Biochemist: How does a nanobody grip a helical surface crowded with carboxylates, with a few basic and hydrophobic side chains among them? The target is a four helix bundle protein from Flavobacteriaceae.

Target: MTSAELEYRLIDFAVGCIKLTKTVVKSFAAEHMSGQLIRSSTSSALNYSESIGASSYRDYINKMQICLKELRESKTNLIIQSKSDFYEDNKATEYLIEEANELVKIFSKSIATSKQNNKKI

Starting nanobody: EVQLVESGGGLVQPGGSLRLSCAASGSIRIILFTAWYRQAPGKGRELVAGIFPSGLEAYADSVKGRFTISRDNAKNTLYLQMNSLRPEDTAVYYCAFRILTPGEIFSSYYWGQGTLVTVSS

Modelled complex:
């Protein structure tokens, strides 16, 4: 998977989260959690885009770790929303939870691999 | 078992049009990405166009404005409308679905057999 393909996956995830929040059953909790989800999901895509142009190994790893943190936050938020009946139809949340789960694993492995390669000195 | 069946390839003159189809069948739980890839002789396989579950579309720069991807979710069928075809569009075109099947933890890519498109005067 190329860096461009991963960037598109993160953008799709963020767009999916934004579209999901348009269908929420209105409540104080739902508005709060939706705002947090938009922030974390968009932040993951933006930080990955910045990591492509990173100026150093350390800058790259920092951006990638932010991506992972935001994806984990997004995944947990989506699970909370799903279990709290924020939506009449859970098809969109199911897809987003599964994609978030895969993206977390991709970033965890990519960071571990990058750290391993950096230790070869 | 998931199967993809492609159709619509052939020989066409420059400036002509073709429409590719790809029907997916089998045990499908969630479709996470659908796309057309192509492989020209002596080159690697490249993304031509894709659709994400959010509705986000991605196009290679070389085909933007000439090719249109679309899908029929009821039929699990993916289409590629190729207009203003050029000799450099000559390739084997593959459809790909990233699918999570029942009982699987990770999605997998499923590929069609490929369909040859030849653009020649």

Structural biologist: Any charge it buries needs a partner to make up for lost water. All structures and binding effects here come from computation, not measurement. Numbering is sequential along each chain, with no antibody scheme, and the best design so far is the template for each round.

Biochemist: Would ordering F52A give me a better binder?

Structural biologist: No, a worse one is predicted. In CDR2, Phe52 lies against target Tyr8, Arg9 and Asp12. A methyl group probably cannot fill that space, and no reliable pose emerges.

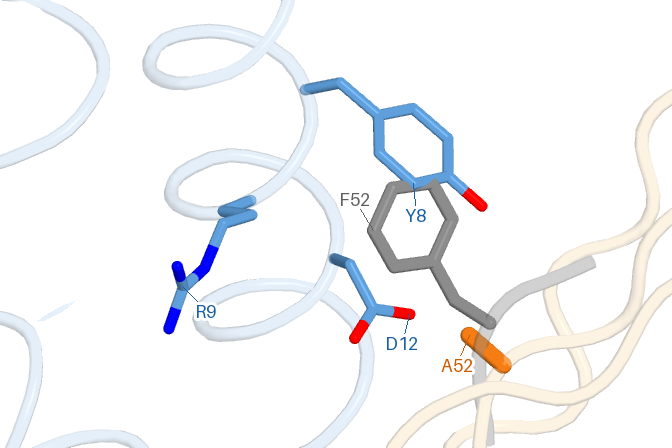
F52A beside target Tyr8, Arg9 and Asp12, with the old side chain gray, the new one orange and target residues blue. Throughout, dashed lines are the polar contacts of just the one model drawn; the discussion ignores those that don't recur across predictions.

Biochemist: Is binding enhanced by L56V with R98Q?

Structural biologist: No, it is predicted to be greatly diminished. Leu56 in CDR2 rests on target Ile11 and Asp12, while Arg98 in CDR3 pairs with target Glu99 and Glu102. Losing that charge may hurt, but the pose is uncertain and neither substitution is isolated.

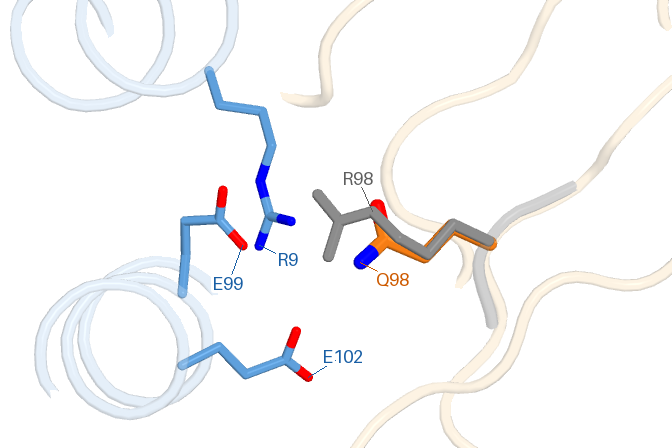
R98Q laid onto the template's pose, with target Arg9, Glu99 and Glu102.

Biochemist: Would I regret ordering F52I?

Structural biologist: Probably; predicted binding gets much worse, with no dependable pose. Isoleucine is hydrophobic, but its branched shape may be a poor replacement for a flat ring.

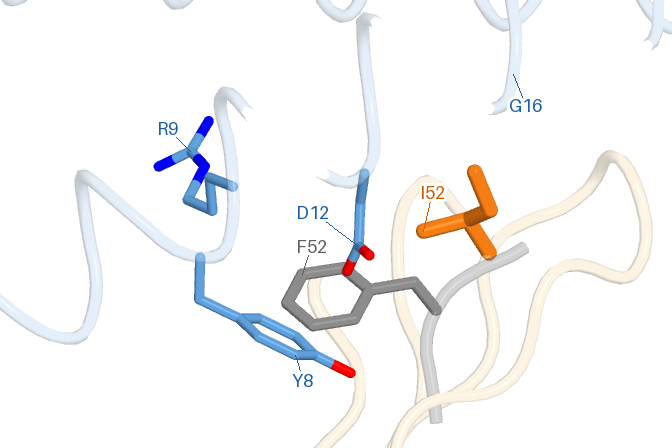
F52I with target Tyr8, Arg9, Asp12 and Gly16.

Biochemist: True or false: I30N would outperform the template.

Structural biologist: False, it is expected to underperform. Ile30 in CDR1 leans on target Glu94 and Glu98. A polar amide may suit that packing less, though the variant's placement is too uncertain to tell.

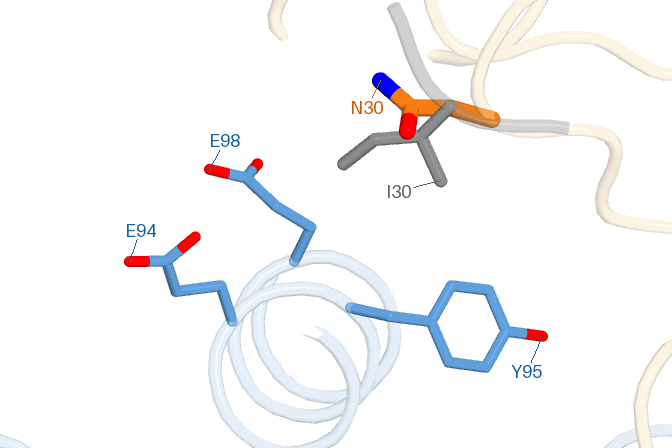
I30N near target Glu94, Tyr95 and Glu98.

Biochemist: Does L56V with L100R hold the target more tightly?

Structural biologist: Yes, by prediction, and this becomes the template. Val56 keeps leucine's contacts and adds target Val15. Arg100 in CDR3 still lies against target Glu98, and adds a salt bridge to Glu99. Binder Ser54 gains backbone hydrogen-bond partners in target Asp12 and Gly16, while binder Arg29 loses its salt bridges. The credit cannot be divided, but valine's acceptance here points to R98Q as the earlier culprit.

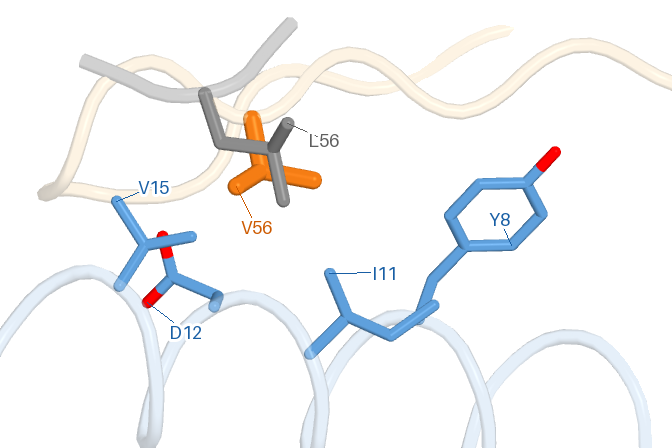
L56V with target Tyr8, Ile11, Asp12 and Val15.

Biochemist: Will the target be bound less tightly after A58F?

Structural biologist: No, far more tightly in the prediction, so we carry it forward. Ala58 in CDR2 touches only target Tyr8; phenylalanine also reaches Ala4. Burying more nonpolar surface plausibly outweighs the loss of binder Arg98's bridge to target Glu102.

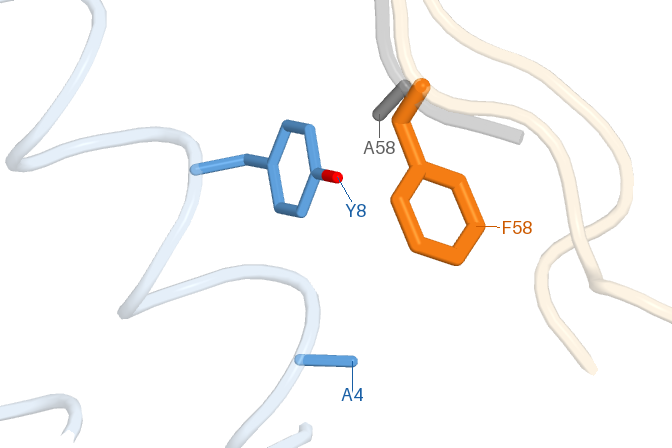
A58F with target Ala4 and Tyr8.

Biochemist: Would S107D give me a better binder than I have now?

Structural biologist: No, the prediction is a worse binder. Ser107 in CDR3 hydrogen-bonds to target Glu102 through both backbone and side chain. Aspartate makes no lasting contact, perhaps through poor fit as well as repulsion, and binder Phe106 slips off target Lys105.

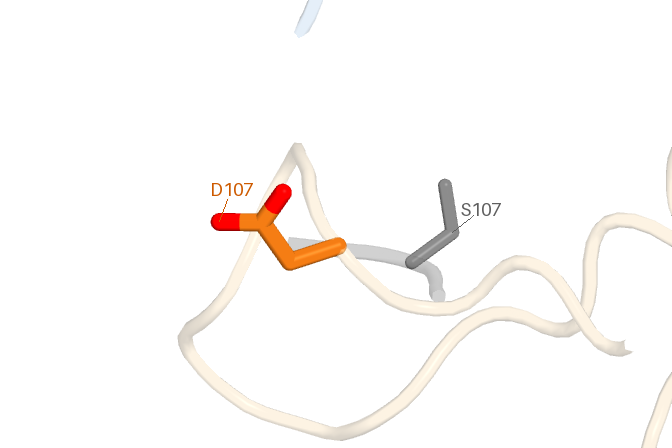
S107D, with the old binder laid onto the new pose and no target residue close enough to draw.

Biochemist: Does F52L enhance binding?

Structural biologist: No, computed binding falls sharply, and the pose is again unreliable. Leucine fails like isoleucine, suggesting that hydrophobicity alone cannot replace the ring against target Tyr8, Arg9 and Asp12.

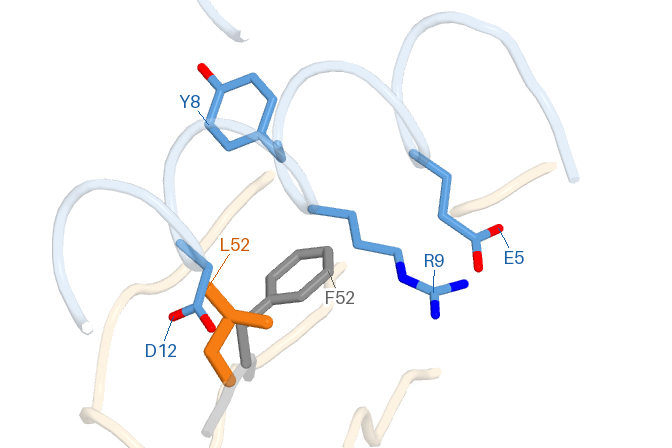
F52L laid onto the template's pose, with target Glu5, Tyr8, Arg9 and Asp12.

Biochemist: Is S107N something I'd regret ordering?

Structural biologist: Probably; expected binding gets much worse. Asparagine keeps one hydrogen bond to target Glu102, but the backbone bond goes, as does binder Phe106's contact with target Lys105. Serine's small size may be what seats this loop. The contacts don't explain why asparagine fares worse than aspartate.

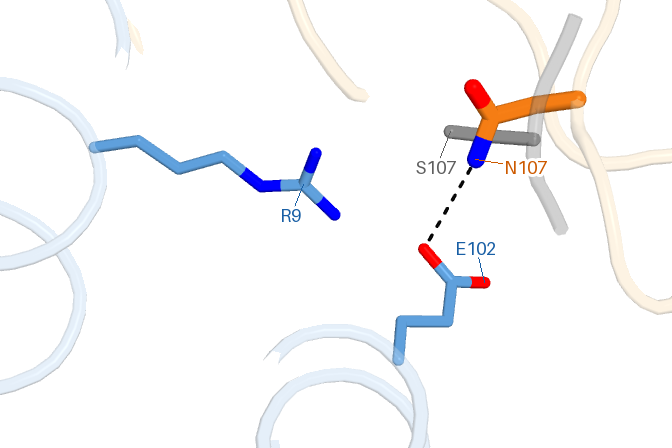
S107N with target Arg9 and Glu102.

Biochemist: True or false: F106E would beat the template.

Structural biologist: False, they are predicted to roughly tie, so the template stays. Phe106 in CDR3 lies on target Glu102 and Lys105. Glutamate instead forms salt bridges with Lys105 and Lys109, apparently an even trade.

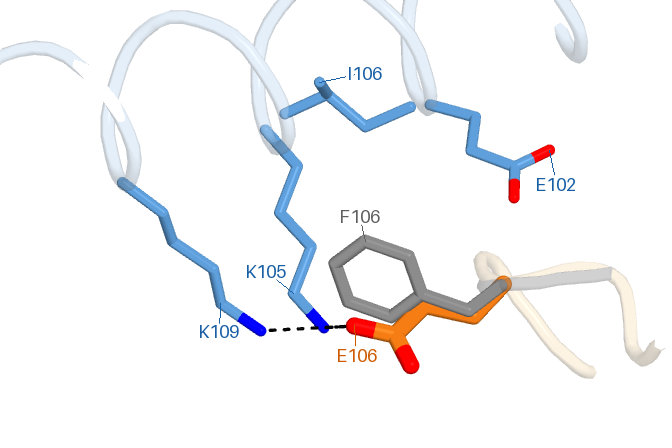
F106E with target Glu102, Lys105, Ile106 and Lys109.

Biochemist: Does F106N hold on more tightly?

Structural biologist: Seemingly not; its modelled grip stays similar, and we keep phenylalanine. Asparagine replaces the packing with a hydrogen bond to target Lys105, while binder Arg98 takes over target Glu99 from Arg100. A ring looks optional here.

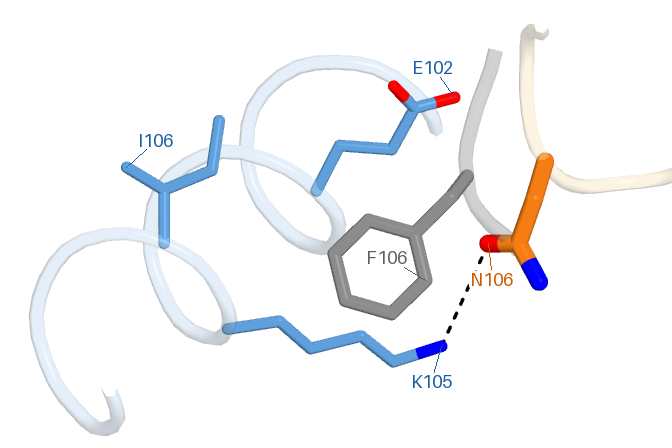
F106N with target Glu102, Lys105 and Ile106.

Biochemist: Will the target be bound less tightly after E57V?

Structural biologist: No, about equally tightly by prediction, and the template stands. Glutamate and valine at this CDR2 position both only graze target Tyr8, so their chemistry probably matters little.

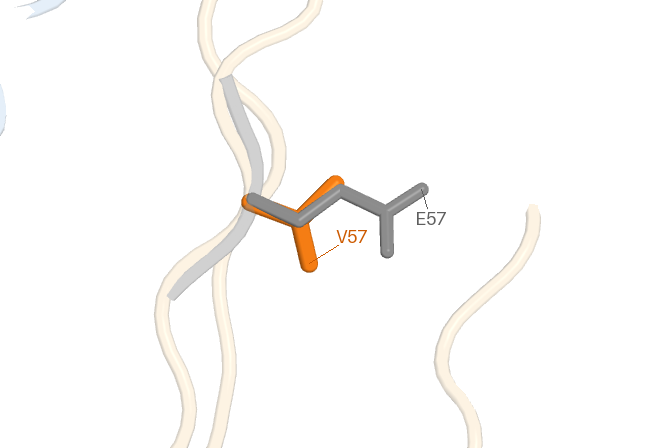
E57V, with no target residue close enough to draw.

Biochemist: Would ordering L32A get me a better binder?

Structural biologist: Yes, a better one is predicted, and it becomes the template. Leu32 in CDR1 presses on target Tyr95, which alanine hardly reaches. Binder Ile30 now settles on Tyr95, and Pro53 on target Asp12. Trimming the side chain may let its neighbors fit better.

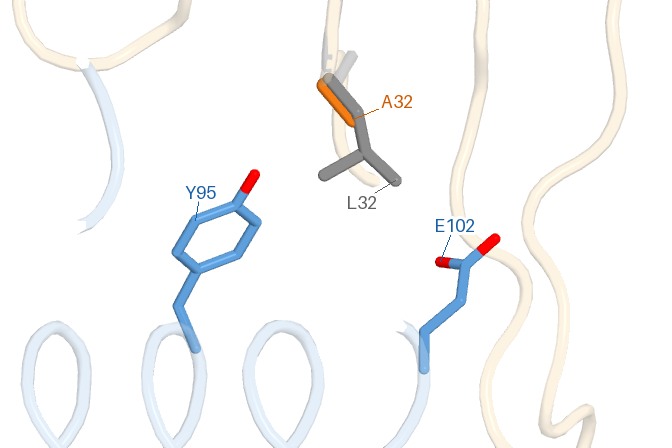
L32A with target Tyr95 and Glu102.

Biochemist: Is binding enhanced by F106G?

Structural biologist: No, it is diminished in the model. Glycine only brushes target Glu102, and neither it nor binder Ile105 holds target Lys105. Since glutamate and asparagine are tolerated, the position seems to need a side chain that reaches that lysine. Glycine may also loosen the loop.

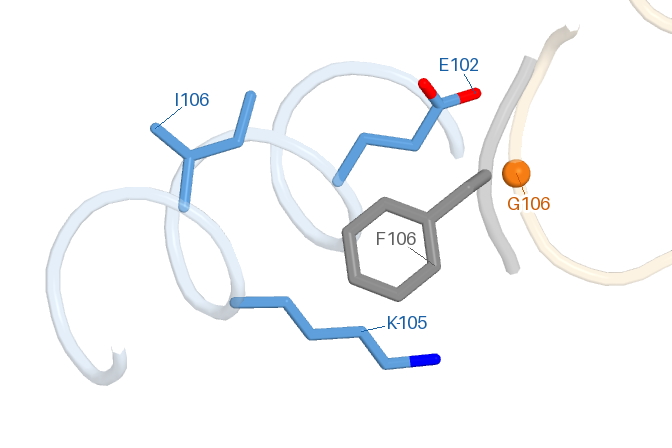
F106G with target Glu102, Lys105 and Ile106.

Biochemist: Would I regret F52W with R100P?

Structural biologist: Probably; predicted binding gets much worse. Tryptophan keeps phenylalanine's three partners, but proline gives up Arg100's salt bridges to target Glu98, Glu99 and Glu102. Binder Phe33 and Tyr37 also lose target Glu5. Lost charge, a constrained backbone or the bulkier ring could each contribute.

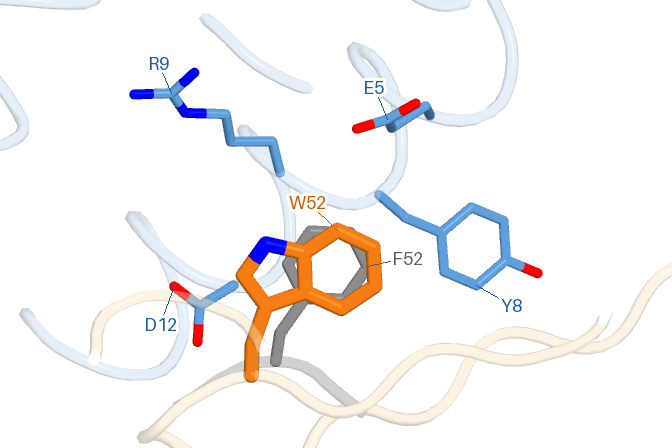
F52W with target Glu5, Tyr8, Arg9 and Asp12.

Biochemist: Which design comes out best?

Structural biologist: The one carrying L32A, L56V, A58F and L100R. It is predicted to bind far better than the start, with a confidently modelled interface.

Final nanobody: EVQLVESGGGLVQPGGSLRLSCAASGSIRIIAFTAWYRQAPGKGRELVAGIFPSGVEFYADSVKGRFTISRDNAKNTLYLQMNSLRPEDTAVYYCAFRIRTPGEIFSSYYWGQGTLVTVSS

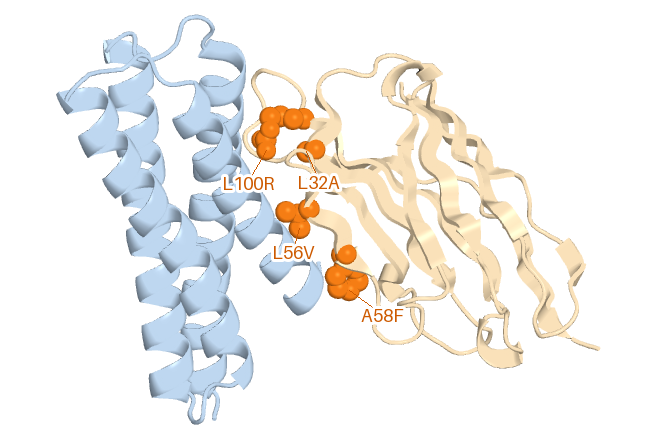
The final complex, with the target pale blue, the binder pale orange and side chains that differ from the start as orange spheres.

Biochemist: What does this target want from a binder?

Structural biologist: The predictions favor phenylalanines at binder positions 52 and 58, covering the target helix from Ala4 to Asp12, with Val56 packing and Ser54 hydrogen-bonding alongside. They favor a small residue at 32, with Ile30 on target Tyr95. In CDR3, the preferred design keeps Arg98, sets Arg100 against target Glu98, Glu99 and Glu102, and anchors Ser107 on Glu102. Position 106 accepts varied side chains that engage target Lys105.

They disfavor aliphatic replacements at 52, asparagine at 30, aspartate or asparagine at 107, and glycine at 106. Removing either CDR3 arginine also looks risky, though that evidence comes only from paired substitutions.